# Substitutions in a nanobody against a pentapeptide MXKDX repeat protein

The target, a pentapeptide MXKDX repeat protein from the Sinorhizobium/Ensifer group (possibly one domain of it): MLKTMLTAAALFVAATPPAFALSDIVCDQSNMSKLEKDVKSIKDEMKKDYANKELAMAKDALASNDSDKCKTHMSNAMKGNDPM

The starting nanobody: QVQLQESGGGLVQPGGSLRLSCAASGSSISNNEVGWYRQAPGKQREPVAISKSEGRTNYAEPVKGRFTISRDNAQNKVYLQMNSLKPEDTAVYYCWLFDFSLSTISWGQGTQVTVSS

Backbone model:
Amino acid sequence: MLKTMLTAAALFVAATPPAFALSDIVCDQSNMSKLEKDVKSIKDEMKKDYANKELAMAKDALASNDSDKCKTHMSNAMKGNDPM
Amino acid sequence: QVQLQESGGGLVQPGGSLRLSCAASGSSISNNEVGWYRQAPGKQREPVAISKSEGRTNYAEPVKGRFTISRDNAQNKVYLQMNSLKPEDTAVYYCWLFDFSLSTISWGQGTQVTVSS
Repeated sequence: MLKTMLTAAALFVAATPPAFALSDIVCDQSNMSKLEKDVKSIKDEMKKDYANKELAMAKDALASNDSDKCKTHMSNAMKGNDPM
Repeated sequence: QVQLQESGGGLVQPGGSLRLSCAASGSSISNNEVGWYRQAPGKQREPVAISKSEGRTNYAEPVKGRFTISRDNAQNKVYLQMNSLKPEDTAVYYCWLFDFSLSTISWGQGTQVTVSS
């Protein structure tokens, strides 16, 4: 029976997860607008409320040209409620 | 510097109870929003309970009627009473604080809760 096939991919190491992706966040108005739209689409009201707090802090950081703070808050808003 | 320290996690049988505590320093929980989130293995972190600054509380649907968030403003502590625990409540539980004056969010390091027969 074909239950499952687990292909051992040579790319397993290359598929290293997302700590790299967090450093690639671009803090600008275009990406802020895309993030705002995504946050508005969150269905869970408690998760949306948290994401809105992070989004507001990201917007403030963008206005203050604090790129590191901005990226951090954008990342947190994208994850919803990730403690990291 | 705001610091949150959780305690009270552990291993319990289904139907059991635990009380989690969160001690805050560097910020007062009075007039701020505090809460609890959890993250099960392989899952996204999810909200569990929130105590708003005006006294209102919100609970995630799976825990309504079983979990109760409370505060001790004098000791600057937040609690989560967890009753009628189920295996699906197994997760790391994180304390969380939003400081309205500083416009900052702070997280604890988490405490493990395991519900297993």

The site comprised a helical stretch of the target, from Glu45 to Asp60, and its terminal loop, Asn81 to Met84. In the starting model, binder Glu33 and Lys52 formed salt bridges with target Lys53 and Asp49, respectively. CDR2 covered target Met46, CDR3 lay across Tyr50, Lys53, Glu54 and Met57, and framework residues reached the loop.

Numbering runs sequentially along each chain, without an antibody scheme, and every substitution is in the binder. All structures and binding effects here were computed, and none was measured. Each mutant was made from, and compared with, the best design up to that point, called the working design.

1. p.Ile105Val was predicted to bind worse. In CDR3, Ile105 had rested against target Tyr50, Glu54 and Met57, and the mutant could not be placed reliably on the target. Valine is one carbon shorter and may have filled that space less well.

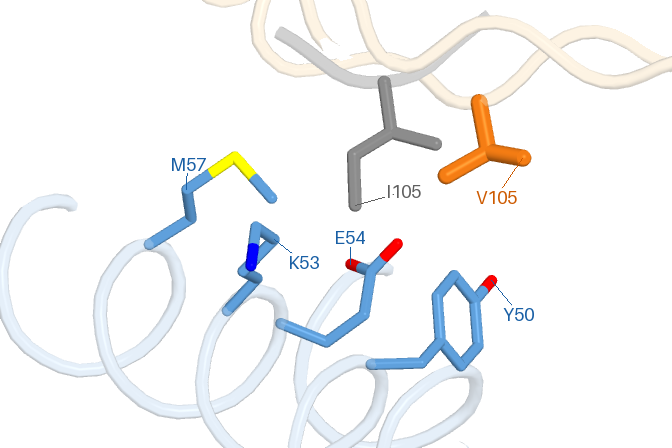
The p.Ile105Val substitution beside target Tyr50, Lys53, Glu54 and Met57, with the old side chain gray, the new one orange and target residues blue. Here and below, any dashes link polar atoms that lie close in one sampled model; only those that persist from model to model count as bonds in the text.

2. p.Glu33Gln + p.Ile50Leu was a poorer predicted binder. Glu33, in CDR1, had paired with target Lys53 despite lying near the like-charged Asp49, while Ile50, in CDR2, had touched target Met46. The mutant's pose was uncertain, and either the lost charge or leucine's different branching could have been responsible.

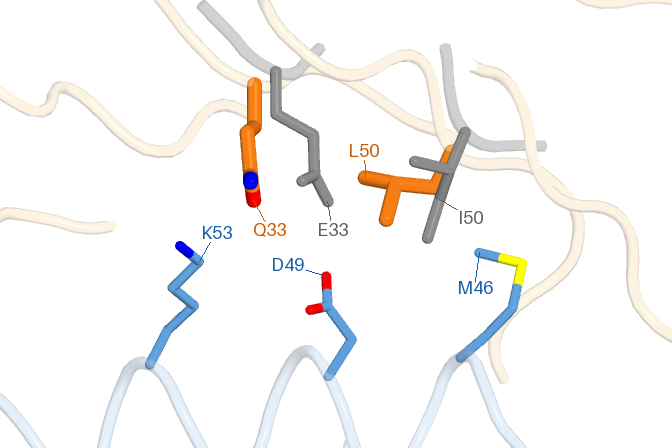
Binder p.Glu33Gln + p.Ile50Leu with target Met46, Asp49 and Lys53.

3. p.Glu33Gly + p.Ile50Val was computed to be unfavorable. Glycine removed the side chain that had bridged to target Lys53, and valine shortened the one facing Met46. No dependable pose emerged, and this pair alone could not separate the effects.

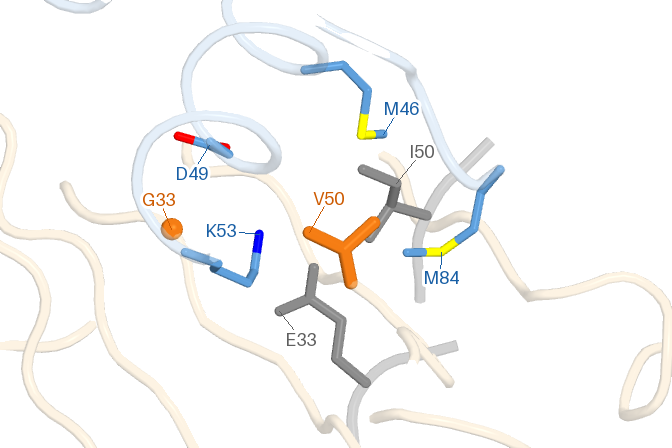
Binder p.Glu33Gly + p.Ile50Val with target Met46, Asp49, Lys53 and Met84.

4. p.Ile50Val by itself was predicted to be neutral and was not kept. Valine still reached target Met46. That pointed to the loss of binder Glu33 as the likely problem in the previous mutant.

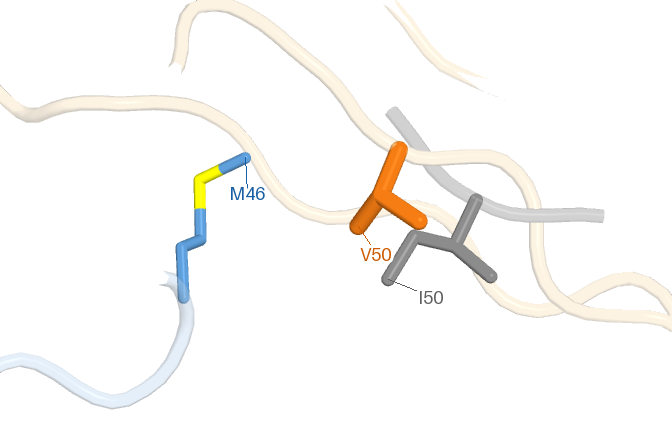
Binder p.Ile50Val with target Met46.

5. p.Trp96Gln was predicted to bind far better and became the working design. The CDR3 tryptophan had leaned on target Tyr50 and Lys53, whereas glutamine hydrogen-bonded to Lys53. Elsewhere, binder Ile50 gained contact with target Asp49, while binder Arg45, Pro47 and Asn58 lost their packing against target Pro83, Lys47 and Met46, respectively. Such scattered changes suggest that removing the bulky ring let the nanobody settle differently.

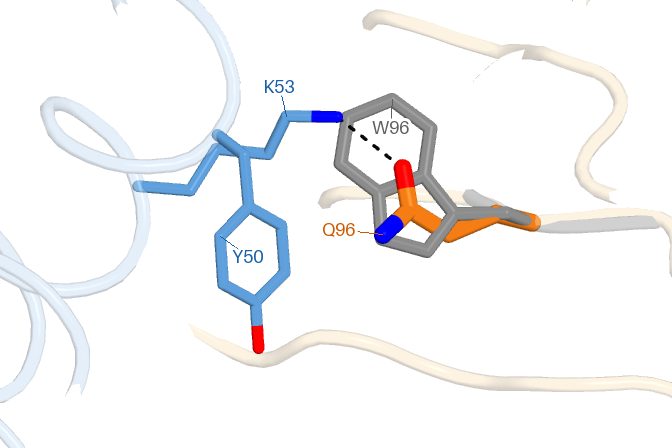
Binder p.Trp96Gln with target Tyr50 and Lys53, the old binder laid onto the new pose.

6. p.Ile50Asn was predicted to be strongly deleterious. Isoleucine had been lying against target Met46 and Asp49, and with asparagine the model found no convincing arrangement. A short polar side chain was probably a poor cover for the methionine.

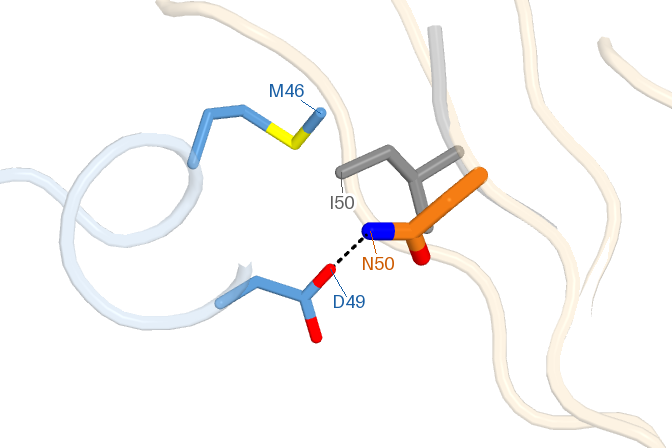
Binder p.Ile50Asn with target Met46 and Asp49.

7. p.Phe98Glu was a much poorer predicted binder. The CDR3 phenylalanine had sat against target Lys53 and Met57, and the mutant's placement was unreliable. Glutamate could in principle pair with lysine, but a ring suits the hydrocarbon stem of lysine and the nonpolar methionine, which may have mattered more.

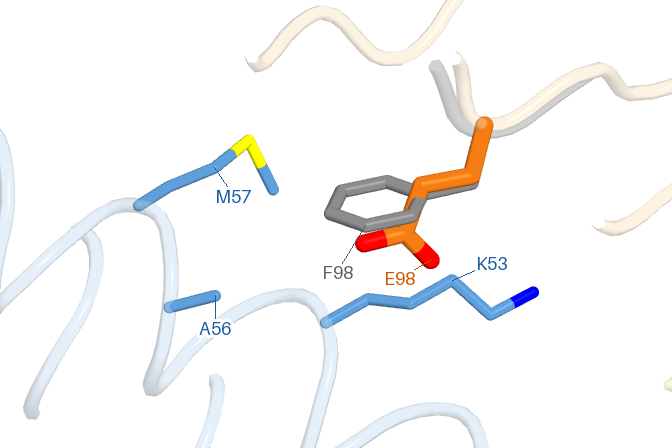
Binder p.Phe98Glu with target Lys53, Ala56 and Met57, the mutant laid onto the earlier design's pose.

8. p.Gln96Tyr + p.Ile105Ser was computed to be highly unfavorable. Gln96 had hydrogen-bonded to target Lys53 and Ile105 had touched Met57, but the mutant had no trustworthy pose. Restoring a large ring at 96 and removing nonpolar surface at 105 were both plausible causes.

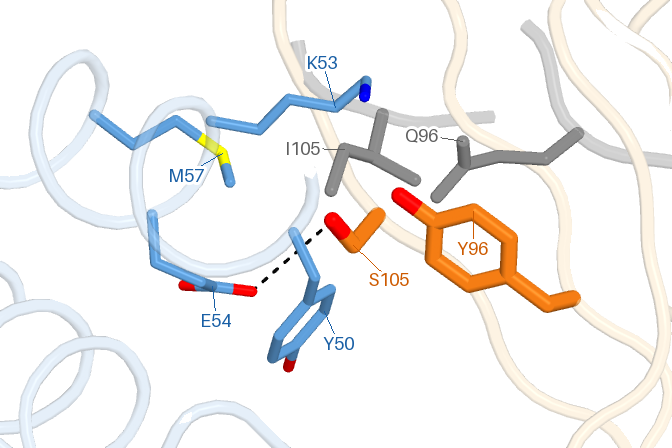
Binder p.Gln96Tyr + p.Ile105Ser with target Tyr50, Lys53, Glu54 and Met57.

9. p.Ile50Tyr + p.Phe98Arg was predicted to bind much worse. The old side chains had covered target Met46 and Asp49, and Lys53 and Met57, respectively; where the new ones sat was unclear. Tyrosine may have crowded its site, or arginine may have been repelled by Lys53.

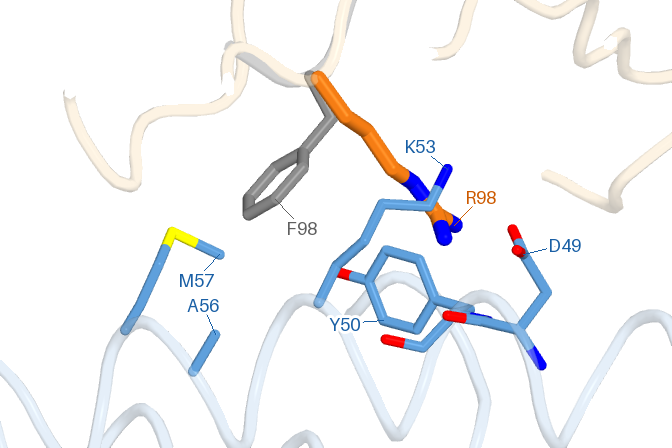
Binder p.Phe98Arg with target Asp49, Tyr50, Lys53, Ala56 and Met57, the mutant laid onto the earlier design's pose.

10. For p.Lys52Asn + p.Phe98Tyr, the predicted effect was severely deleterious. In CDR2, Asn52 made no consistent contact in place of lysine's salt bridge to target Asp49. Tyr98 stayed against target Lys53 but lost Met57. Either loss could have contributed.

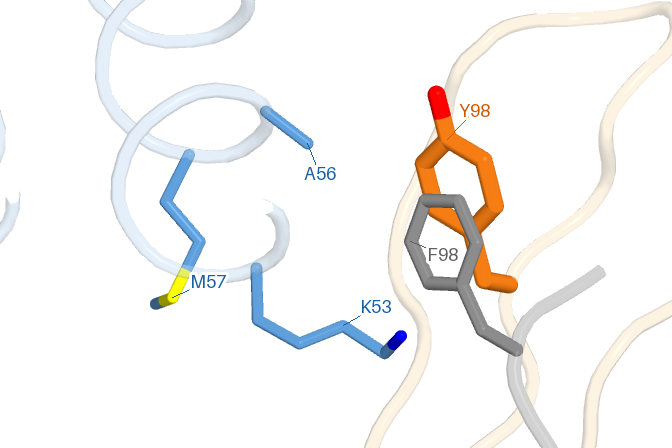
Binder p.Phe98Tyr with target Lys53, Ala56 and Met57.

11. p.Phe98Asn was computed to be very unfavorable. Without the ring against target Lys53 and Met57, the complex was again poorly defined. Since a neutral amide fared badly, as glutamate had, the missing nonpolar bulk seemed a better explanation than charge.

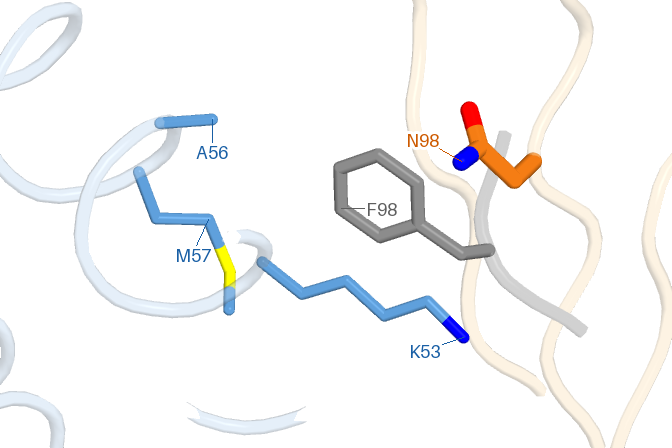
Binder p.Phe98Asn with target Lys53, Ala56 and Met57.

12. p.Tyr59Asp was predicted to bind worse. Both the old and new CDR2 residues only grazed target Met46, so the contacts did not explain the result.

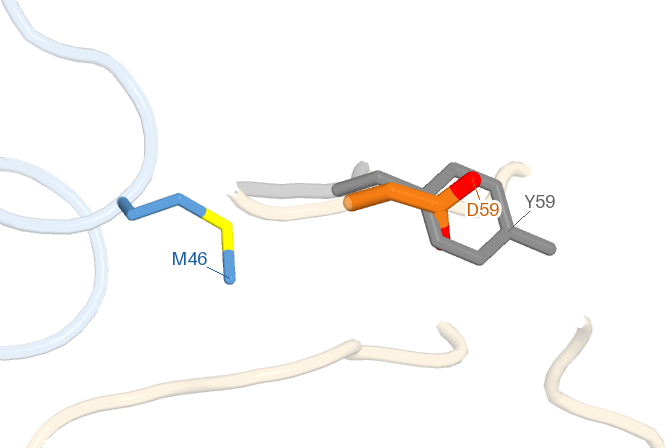
Binder p.Tyr59Asp with target Met46.

13. p.Glu33Asp was predicted to be neutral, leaving the working design unchanged. Aspartate kept the salt bridge and packing with target Lys53 and remained near Asp49. Binder Gln96 lost its hydrogen bond to Lys53, and binder Lys52 came close to that same positive charge. The shorter acid apparently served about as well overall.

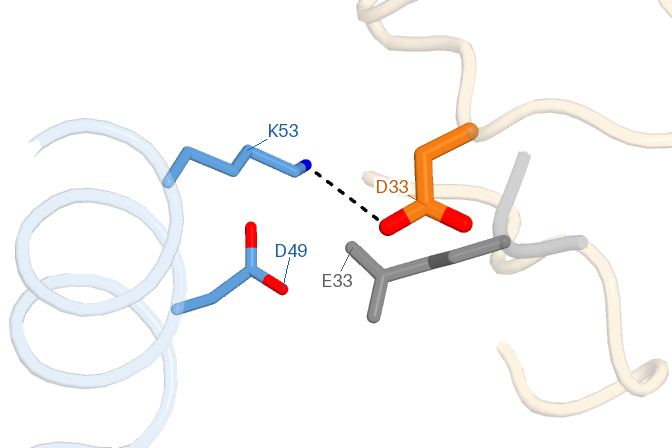
Binder p.Glu33Asp with target Asp49 and Lys53.

14. p.Ile50Val + p.Thr104Ser was a poorer predicted binder. Valine held on to target Met46 but lost Asp49, while CDR3 position 104 merely brushed target Met57 before and after. Valine had been tolerated before Ile50 gained its Asp49 contact, so that earlier result could not pin the decline on serine.

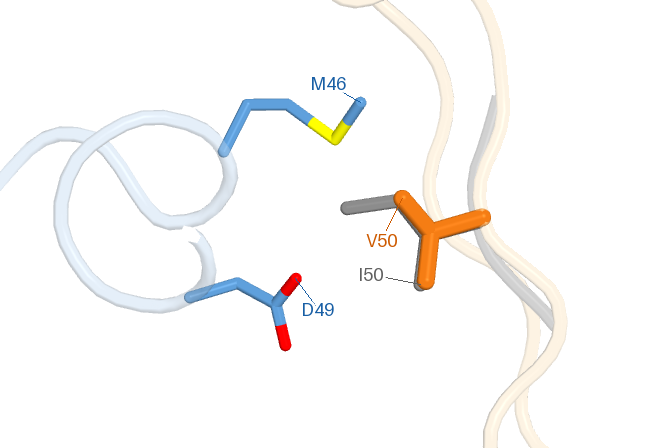
Binder p.Ile50Val with target Met46 and Asp49.

15. p.Lys52Arg was predicted to bind far worse. Arginine preserved the salt bridge to target Asp49 and added packing against it, so the contacts offered no explanation. Keeping the charge was evidently not enough.

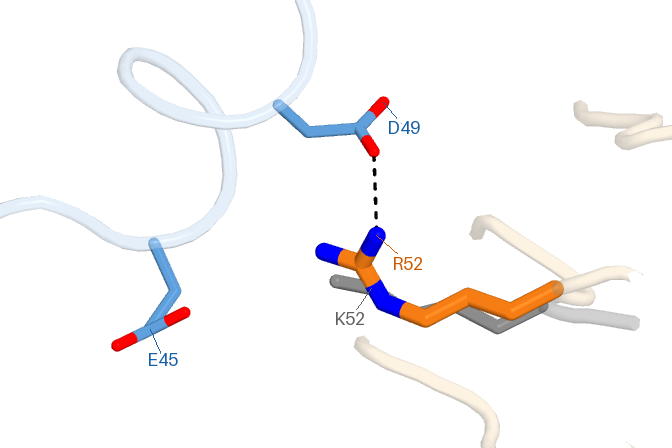
Binder p.Lys52Arg with target Glu45 and Asp49.

16. p.Glu33Asp + p.Asn58Ile was computed to be favorable and was carried forward. Asp33 kept the bridge to target Lys53, with the same changes around binder Lys52 and Gln96 as before. In CDR2, Asn58 had scarcely reached target Met46, but isoleucine nestled against both Met46 and Glu45, and binder Arg56 gained a salt bridge to Glu45. Because p.Glu33Asp alone had been neutral, the gain probably came from isoleucine, perhaps through better nonpolar coverage of this end of the helix.

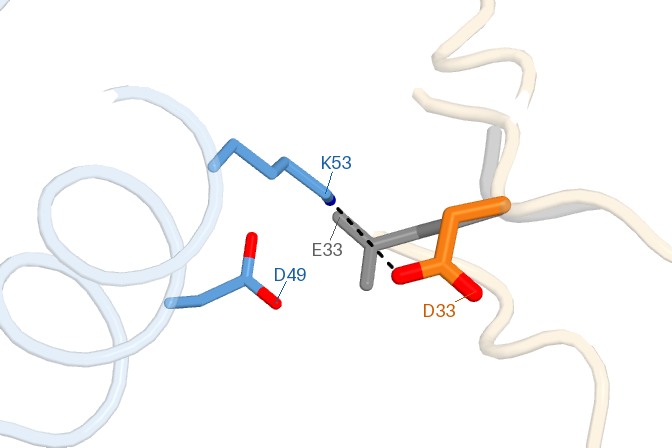
Binder p.Glu33Asp with target Asp49 and Lys53.

17. p.Ser103Pro was predicted to be beneficial and joined the working design. Serine had touched only target Asp60, whereas proline also met Ala56 and Met57. Its nonpolar ring likely suited those residues, and it may also have stiffened CDR3.

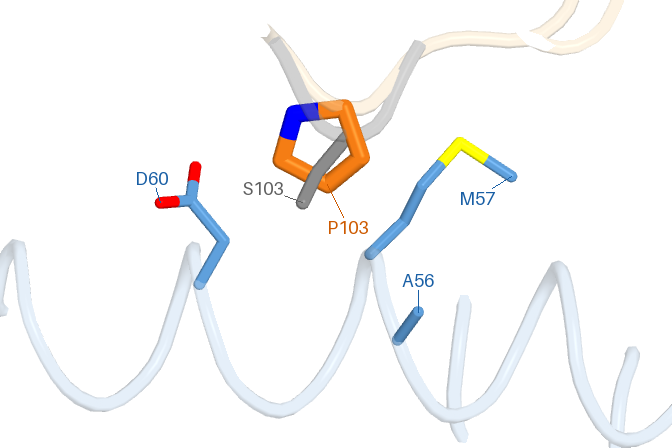
Binder p.Ser103Pro with target Ala56, Met57 and Asp60.

18. p.Arg56His left predicted binding about the same and was not adopted. At this CDR2 position, a hydrogen bond to target Glu45 replaced the salt bridge, suggesting that a full positive charge was dispensable.

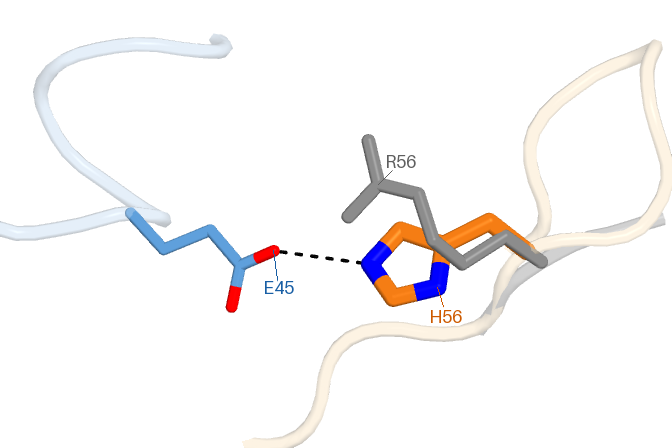
Binder p.Arg56His with target Glu45.

19. p.Ile50Gln was computed to be neutral, and isoleucine stayed. Glutamine kept contact with target Met46 and traded packing against Asp49 for a hydrogen bond to Lys53. Its extra length may have allowed what asparagine could not, although the two were tested in different working designs.

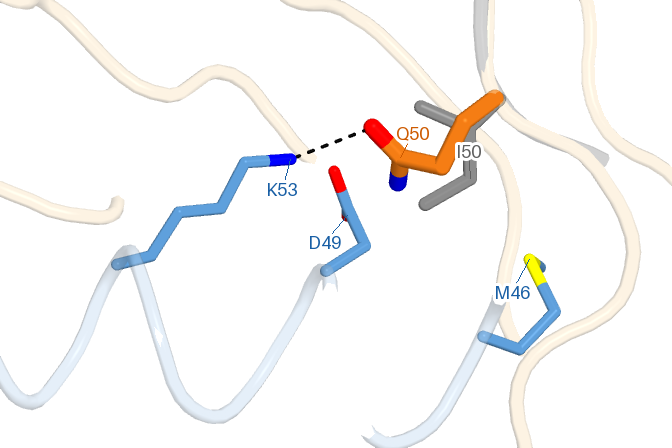
Binder p.Ile50Gln with target Met46, Asp49 and Lys53.

The best design overall carried p.Glu33Asp + p.Asn58Ile + p.Trp96Gln + p.Ser103Pro. It was predicted to bind far better than the starting nanobody, with a confidently modelled interface.

Its sequence: QVQLQESGGGLVQPGGSLRLSCAASGSSISNNDVGWYRQAPGKQREPVAISKSEGRTIYAEPVKGRFTISRDNAQNKVYLQMNSLKPEDTAVYYCQLFDFSLPTISWGQGTQVTVSS

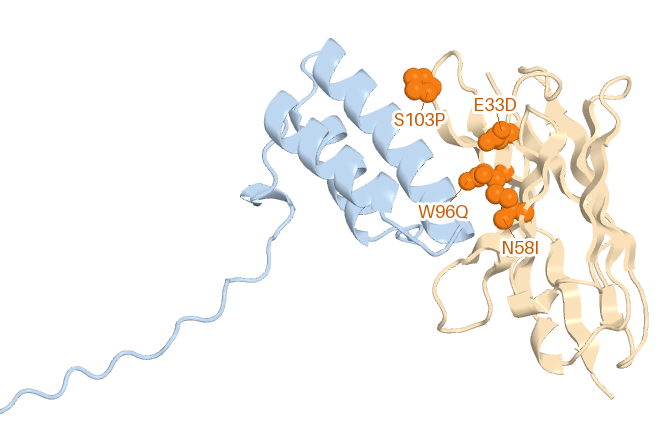
The whole final complex, with the target pale blue, the binder pale orange and side chains that differ from the start as orange spheres.

For this target, the predictions favored nonpolar cover for the two helical methionines, with complementary charges between them. Around target Met46, that meant isoleucine at binder positions 50 and 58. Around target Lys53, Ala56 and Met57, it meant binder Phe98, Pro103 and Ile105, with the phenylalanine resting on Lys53 in the final model. The charged positions called for an acid at 33 facing target Lys53, lysine at 52 facing Asp49, and arginine or histidine at 56 facing Glu45.

At binder position 96, glutamine was strongly favored over tryptophan. Its hydrogen bond was absent from the final model, so reduced bulk may have been the main advantage. In the framework, binder Gln39, Gln44 and Arg45 held target Asp82 and Met84, though none was tested by substitution.

The predictions argued against glutamate or asparagine at binder position 98, asparagine at 50, aspartate at 59 and, less directly, removing the acid at 33. Even the conservative p.Lys52Arg and p.Ile105Val were unfavorable, so a binder for this site appears to need the right side-chain shape as well as the right chemistry.